# Mutating a helical minibinder against a DUF1905 protein

Our starting design was a minibinder of 77 residues that laid its first and third helices across the strands and loops of its target, a DUF1905 domain-containing protein from the Patescibacteria group.

Target: MFIRSRSKIWLYSGDKAAWHFLTLSNVAAEKLKAAFKQPRRGWGSIPVIVQIGKSQWKTSVFPESKLGIFILPIKAKVRKVENIKHGRTVSFTIEVDRWK

Starting design: DEDEFSEENERRRRILYRIIAGYLKYLKRRLKRKSDPAVTKIFEEAVIFLEKAKRNLKYLSRALDAFLFLVDWDDDD

Co-folded model of the target and the binder:
């Protein structure tokens, strides 16, 4: 299954570095969970294939269960290639990586 | 835009704390097989840093570094 979405890049700044993230909305999160078909046990992460612009890569999304959303960390290499900066809204596609 | 800066950063920290906590709980089950001592050490450090982050936010950054390393390790093949 193939989910298209848009989200604003957000930042967390620490002492020595900054990390960039995307948030999957509740709707996108529910579609992704249904496609993953995980057992009734708790969730750690969902393996996914993500595409932003020309970059496509395998990674994981991490649940924030209290809010019913997922968070997607964005690797530095992808940020550089796609010229991603915090505050930008990006279009991305995501699907469950069923072969993991 | 001071309220957004202050309140939004608190929200981001709480979100990251909860995500890391959930992931470490999940990953603990997968590390029962004693795969790699170096990875086990980083996992243990992540747990410690996350606990310390309750009182000192610079430890959240350290927990996040360890978390992302573990994610990359878990994502490899």

Every structure here, like every gain, loss or tie, was computed rather than measured.

The binder's L16 and L64 rested on an aromatic patch formed by the target's W10, Y12, W19 and F21, while binder I19, Y23, F67 and V71 gathered around target F62. Salt bridges joined binder R18 to target E64 and binder D72 to target K75. Each new design was made from, and compared with, the best so far, which we'll call the working design.

## 1. Y23W

We begin in helix 1 with Y23W, which was predicted to impair binding severely. The tyrosine had rested against target F62; with tryptophan, the binder could not be placed reliably. Perhaps the larger ring did not fit there.

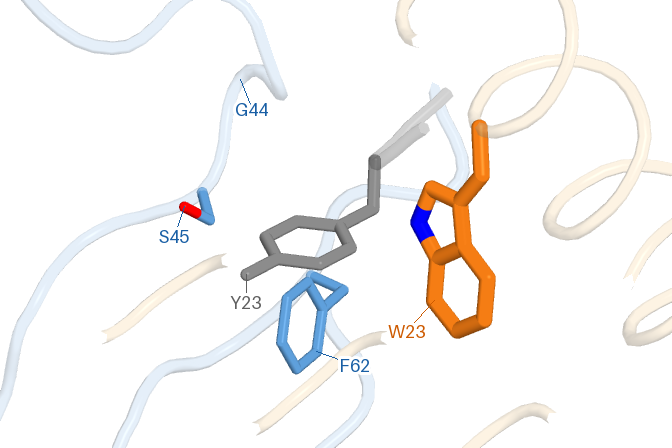
Y23W near target G44, S45 and F62, with the old side chain gray, the new one orange and target residues blue. Each close-up shows one of several predicted models, with close polar atoms joined by dashes; only those that persist from model to model count as bonds in the text.

## 2. R12H

R12H left computed binding essentially unchanged. Arginine had lain against target W10 and hydrogen-bonded to the backbone of target L11. Histidine kept only the W10 contact, suggesting that the hydrogen bond was dispensable. The working design retained arginine.

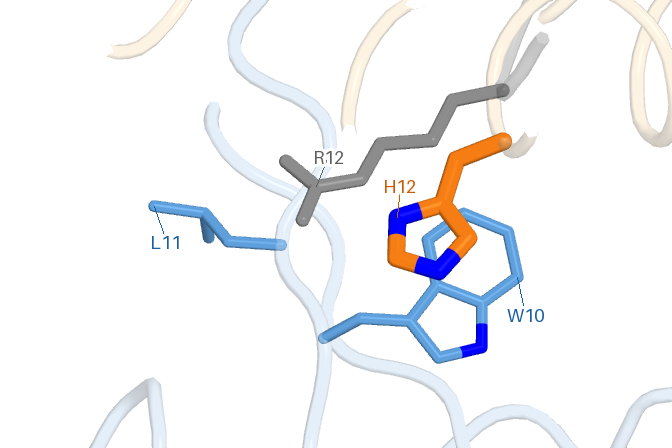
R12H beside target W10 and L11.

## 3. R12F+D75Q

With R12F+D75Q, the modelled interface deteriorated. Phenylalanine touched target W10 and F21 but could not hydrogen-bond to L11. In helix 3, glutamine kept the aspartate's hydrogen bond to target S60 while losing its contacts with target T59 and K100. Either mutation could have been responsible, and neither was kept.

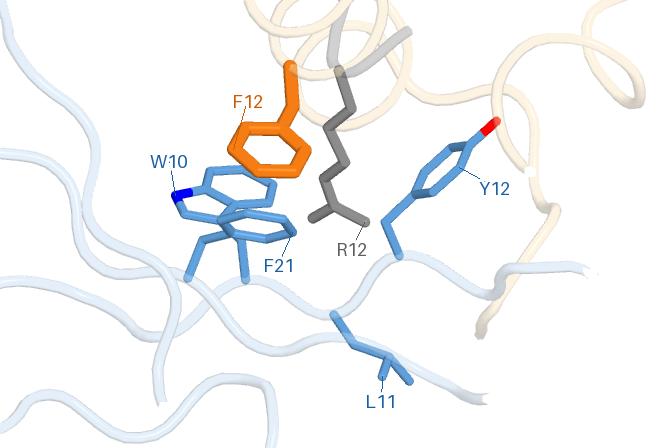
R12F among target W10, L11, Y12 and F21.

## 4. G22R+S61D

Computed binding went up with G22R+S61D. In helix 1, glycine had only grazed target W43, whereas arginine hydrogen-bonded to that residue's backbone and to target S65, and leaned on target P63. In helix 3, aspartate preserved serine's contact with target W19, added packing against target Y12 and G14, and hydrogen-bonded to Y12 and the backbone of target D15.

Loops often expose backbone groups to polar partners, which may explain the gain, though we cannot divide the credit. This became the working design.

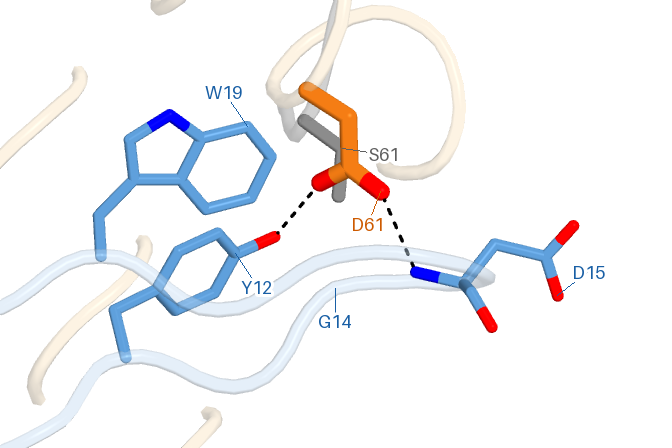
S61D with target Y12, G14, D15 and W19.

## 5. L16T+Y26Q

The L16T+Y26Q design was expected to be a far weaker binder. These helix 1 positions had covered separate sites, leucine on target Y12 and F21, tyrosine on target W43 and G44. With both smaller and more polar, no dependable binding arrangement emerged. Lost packing at either site was a plausible cause, and the pair was dropped.

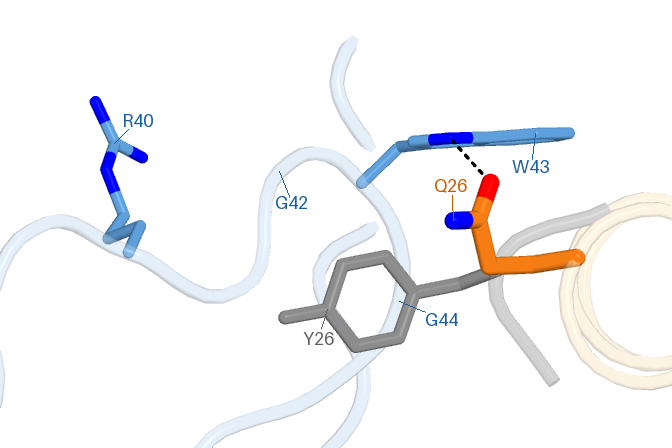
Y26Q near target R40, G42, W43 and G44.

## 6. L16M

L16M was predicted to impair binding. Methionine still reached target F21 but lost leucine's contact with target Y12, and binder N9 and R13 lost hydrogen bonds to the same strand. Leucine's branched shape may have suited this patch better than a flexible chain, and it stayed.

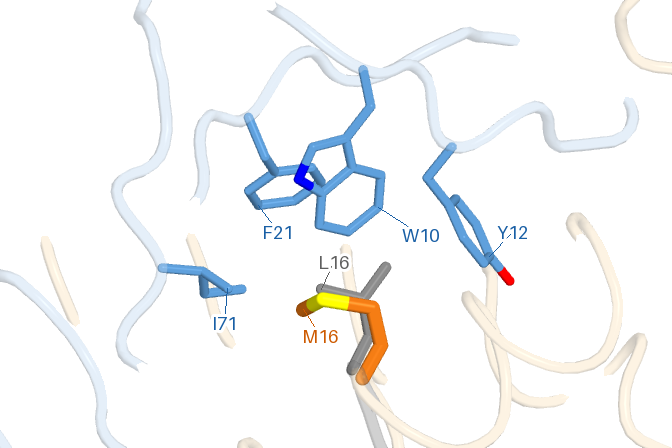
L16M among target W10, Y12, F21 and I71.

## 7. D75V

The modelled interface improved with D75V. In the working design, this helix 3 aspartate had touched target K58 and T59, hydrogen-bonded to target S60 and formed a salt bridge with target K100. Valine gave up the last two but kept the packing and a backbone hydrogen bond to K100.

A charged group pays to shed water, so a small hydrophobic side chain may have been the better bargain. D75V was carried forward.

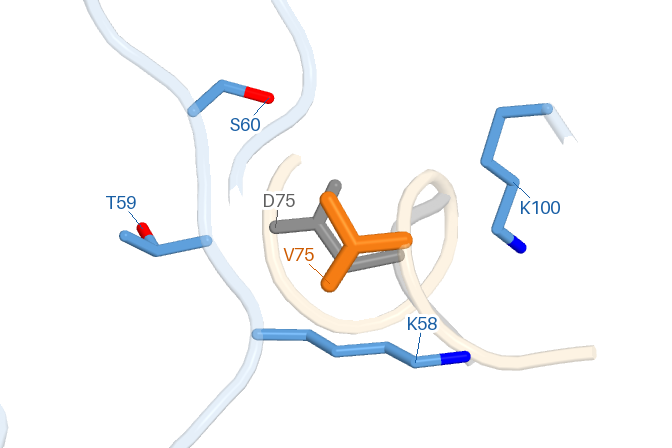
D75V beside target K58, T59, S60 and K100.

## 8. F5Q+V75I

F5Q+V75I sent computed binding down. In helix 1, phenylalanine had merely brushed target S13, and glutamine found no lasting partner. Isoleucine sat on target K58 and T59 as valine had, but without the backbone bond to K100. The two effects could not be separated, and both mutations were discarded.

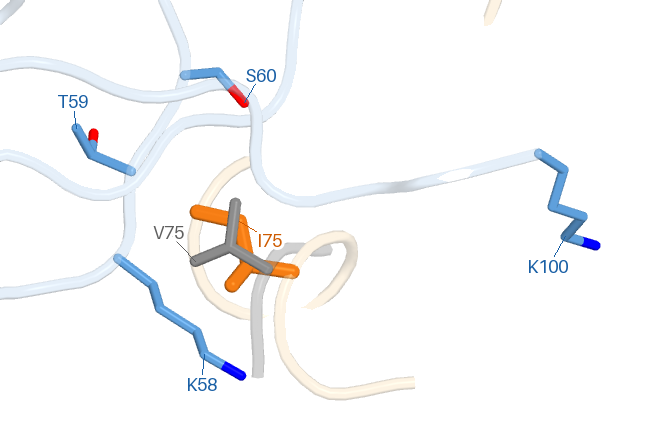
V75I beside target K58, T59, S60 and K100.

## 9. R22K+F67A

With R22K+F67A, the modelled interface deteriorated sharply. Arginine had spanned target W43, P63 and S65, and the helix 3 phenylalanine had met target F62; now the binder's placement was uncertain. Lysine offers fewer hydrogen-bonding groups and alanine has no ring, so either loss might have mattered. The working design stood.

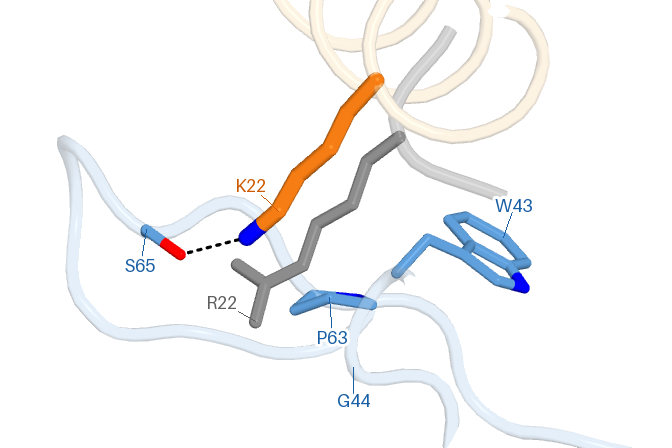
R22K near target W43, G44, P63 and S65.

## 10. I15A+F67Y

I15A+F67Y was predicted to impair binding greatly. The helix 1 isoleucine had lain against target E64 and L67, and the phenylalanine against target F62. No trustworthy complex emerged to show new contacts. Alanine may have left a gap, or tyrosine may have buried an unpaired hydroxyl. Neither went forward.

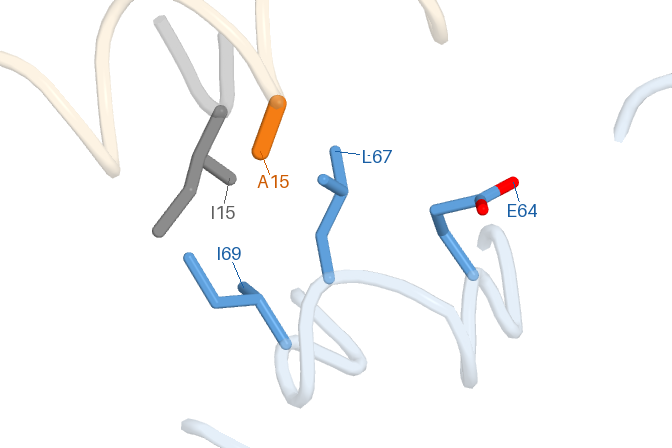
I15A near target E64, L67 and I69.

## 11. N9S

Computed binding held steady with N9S. In helix 1, asparagine had touched target Y12 and S13 and hydrogen-bonded to the S13 backbone, while the shorter serine made no persistent contact. Those interactions apparently contributed little, although the working design kept asparagine.

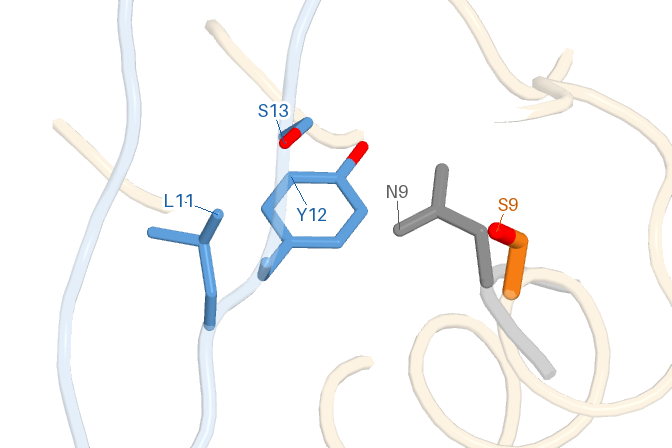
N9S beside target L11, Y12 and S13.

## 12. L60M

L60M was expected to make a stronger binder. From helix 3, leucine had scarcely reached target Y12, but methionine settled against it, plausibly helped by its length and by sulfur's favorable interaction with aromatic rings. Other contacts shifted too: binder L16 regained target W10, and binder D61 lost its hydrogen bond to target Y12. The mutation joined the working design.

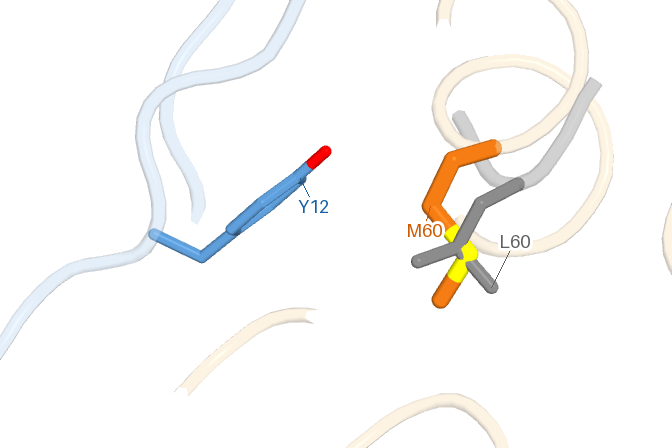
L60M next to target Y12.

## 13. R13Q

R13Q made no appreciable difference to predicted binding. Both side chains rested on target Y12 from helix 1, so the positive charge seemed unnecessary. The mutation was not adopted.

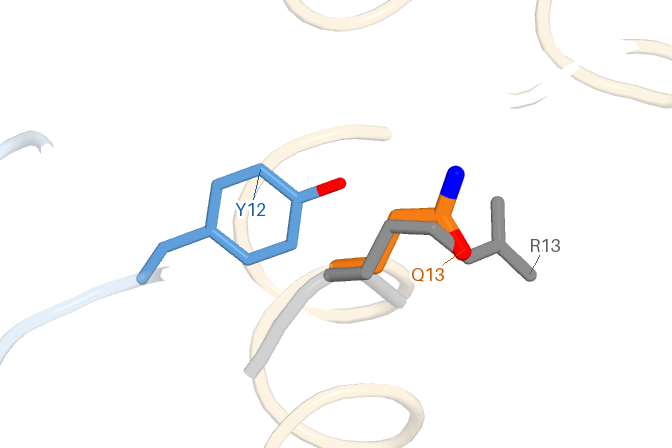
R13Q next to target Y12.

## 14. Y23L

Computed binding went down steeply with Y23L. Tyrosine had contacted target S45 and F62; leucine lost both and met target W43 instead. Recall that tryptophan also fared badly here. Together, these designs suggested a site fitted to tyrosine's size and shape, and tyrosine stayed.

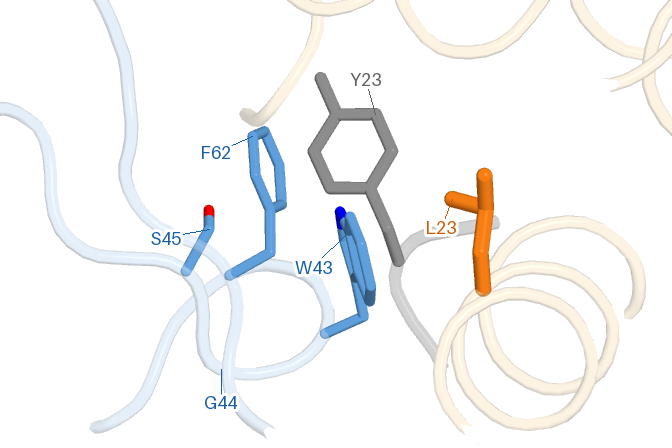
Y23L among target W43, G44, S45 and F62.

## 15. F5I+K58E

F5I+K58E left the modelled interface about as good as before. Isoleucine lost phenylalanine's glancing contact with target S13. The binder's K58, in helix 3, had touched target D15, and glutamate put a like charge near it with no evident net cost. Neither mutation was retained.

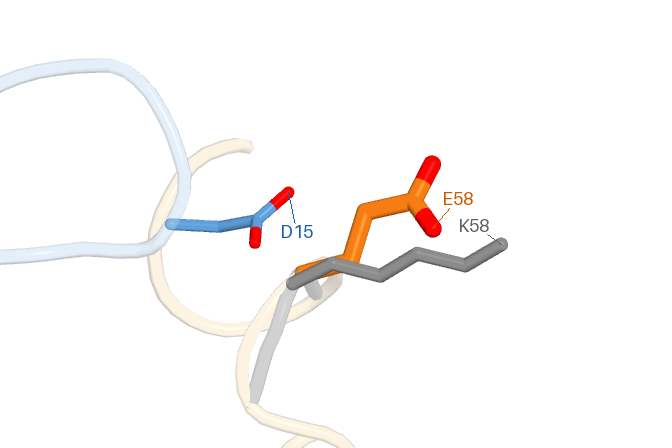
Binder mutation K58E near target D15.

## 16. L16F

The L16F design was expected to be a much weaker binder. Phenylalanine touched target W10, Y12 and F21, just as leucine had, while binder N9 and K58 lost their packing. The ring's bulk may have shifted the binder, but the contacts alone did not explain so large a drop. Leucine remained.

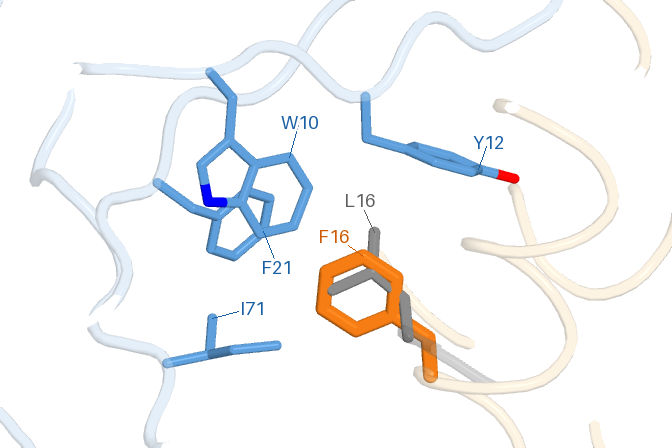
L16F among target W10, Y12, F21 and I71.

## 17. K58E

On its own, the binder mutation K58E was predicted to be neutral. Glutamate hardly reached target D15, where lysine had rested, suggesting that this contact mattered little. The working design was unchanged.

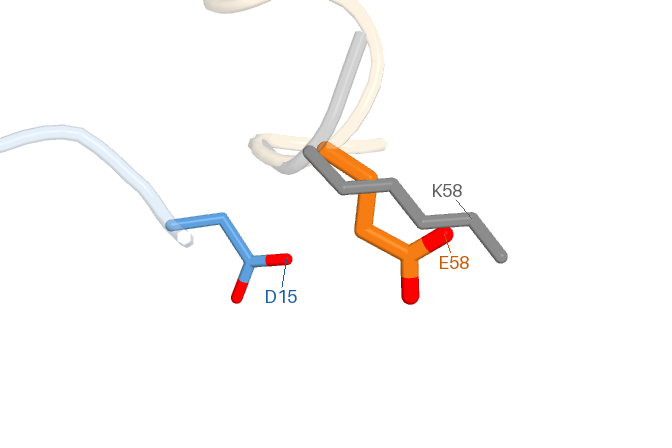
The single mutation K58E near target D15.

## 18. K58R

With K58R in the binder, computed binding stayed level. Arginine preserved lysine's positive charge and its contact with target D15, consistent with a tolerant position. Lysine was kept.

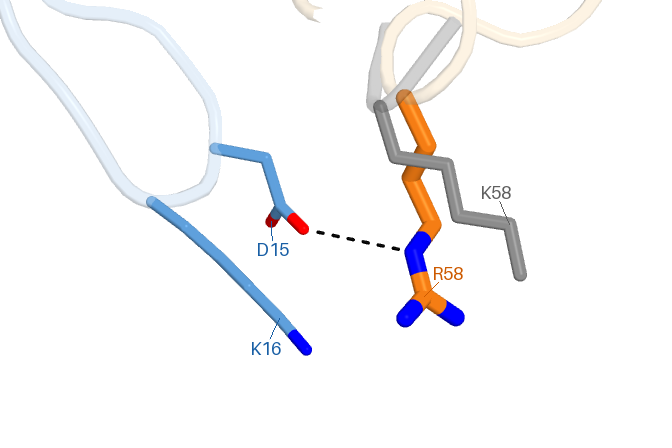
K58R near target D15 and K16.

## What this target wants from a binder

The best overall was design 12, carrying G22R+S61D+D75V+L60M. Its interface was modelled with confidence, and it was predicted to bind far better than the starting design.

Final design: DEDEFSEENERRRRILYRIIARYLKYLKRRLKRKSDPAVTKIFEEAVIFLEKAKRNLKYMDRALDAFLFLVDWDVDD

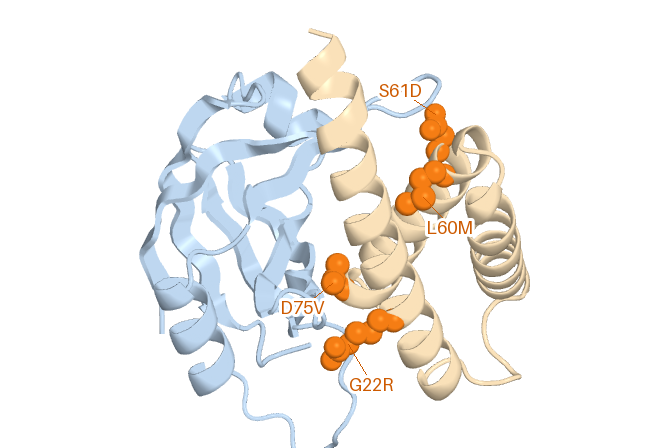
The final complex, with the target pale blue, the binder pale orange and side chains that differ from the start as orange spheres.

So what should we take away? The predictions favored closely fitted hydrophobic side chains on the target's aromatic residues. Around target Y12, that meant leucine at binder position 16 and methionine at 60. Around target F62, it meant tyrosine at binder position 23 and probably phenylalanine at 67, although that position, like I15 and Y26, changed only in pairs. Binder I19, L64 and V71 also lined these patches but went untested.

Beyond that core, the predictions favored valine over aspartate at binder position 75, and arginine at 22 together with aspartate at 61, both hydrogen-bonding to the backbone of target loops. Binder positions 9, 12, 13 and 58 tolerated the single polar substitutions tried. What the models argued against was reshaping the snug positions: methionine or phenylalanine at 16, and tryptophan or leucine at 23.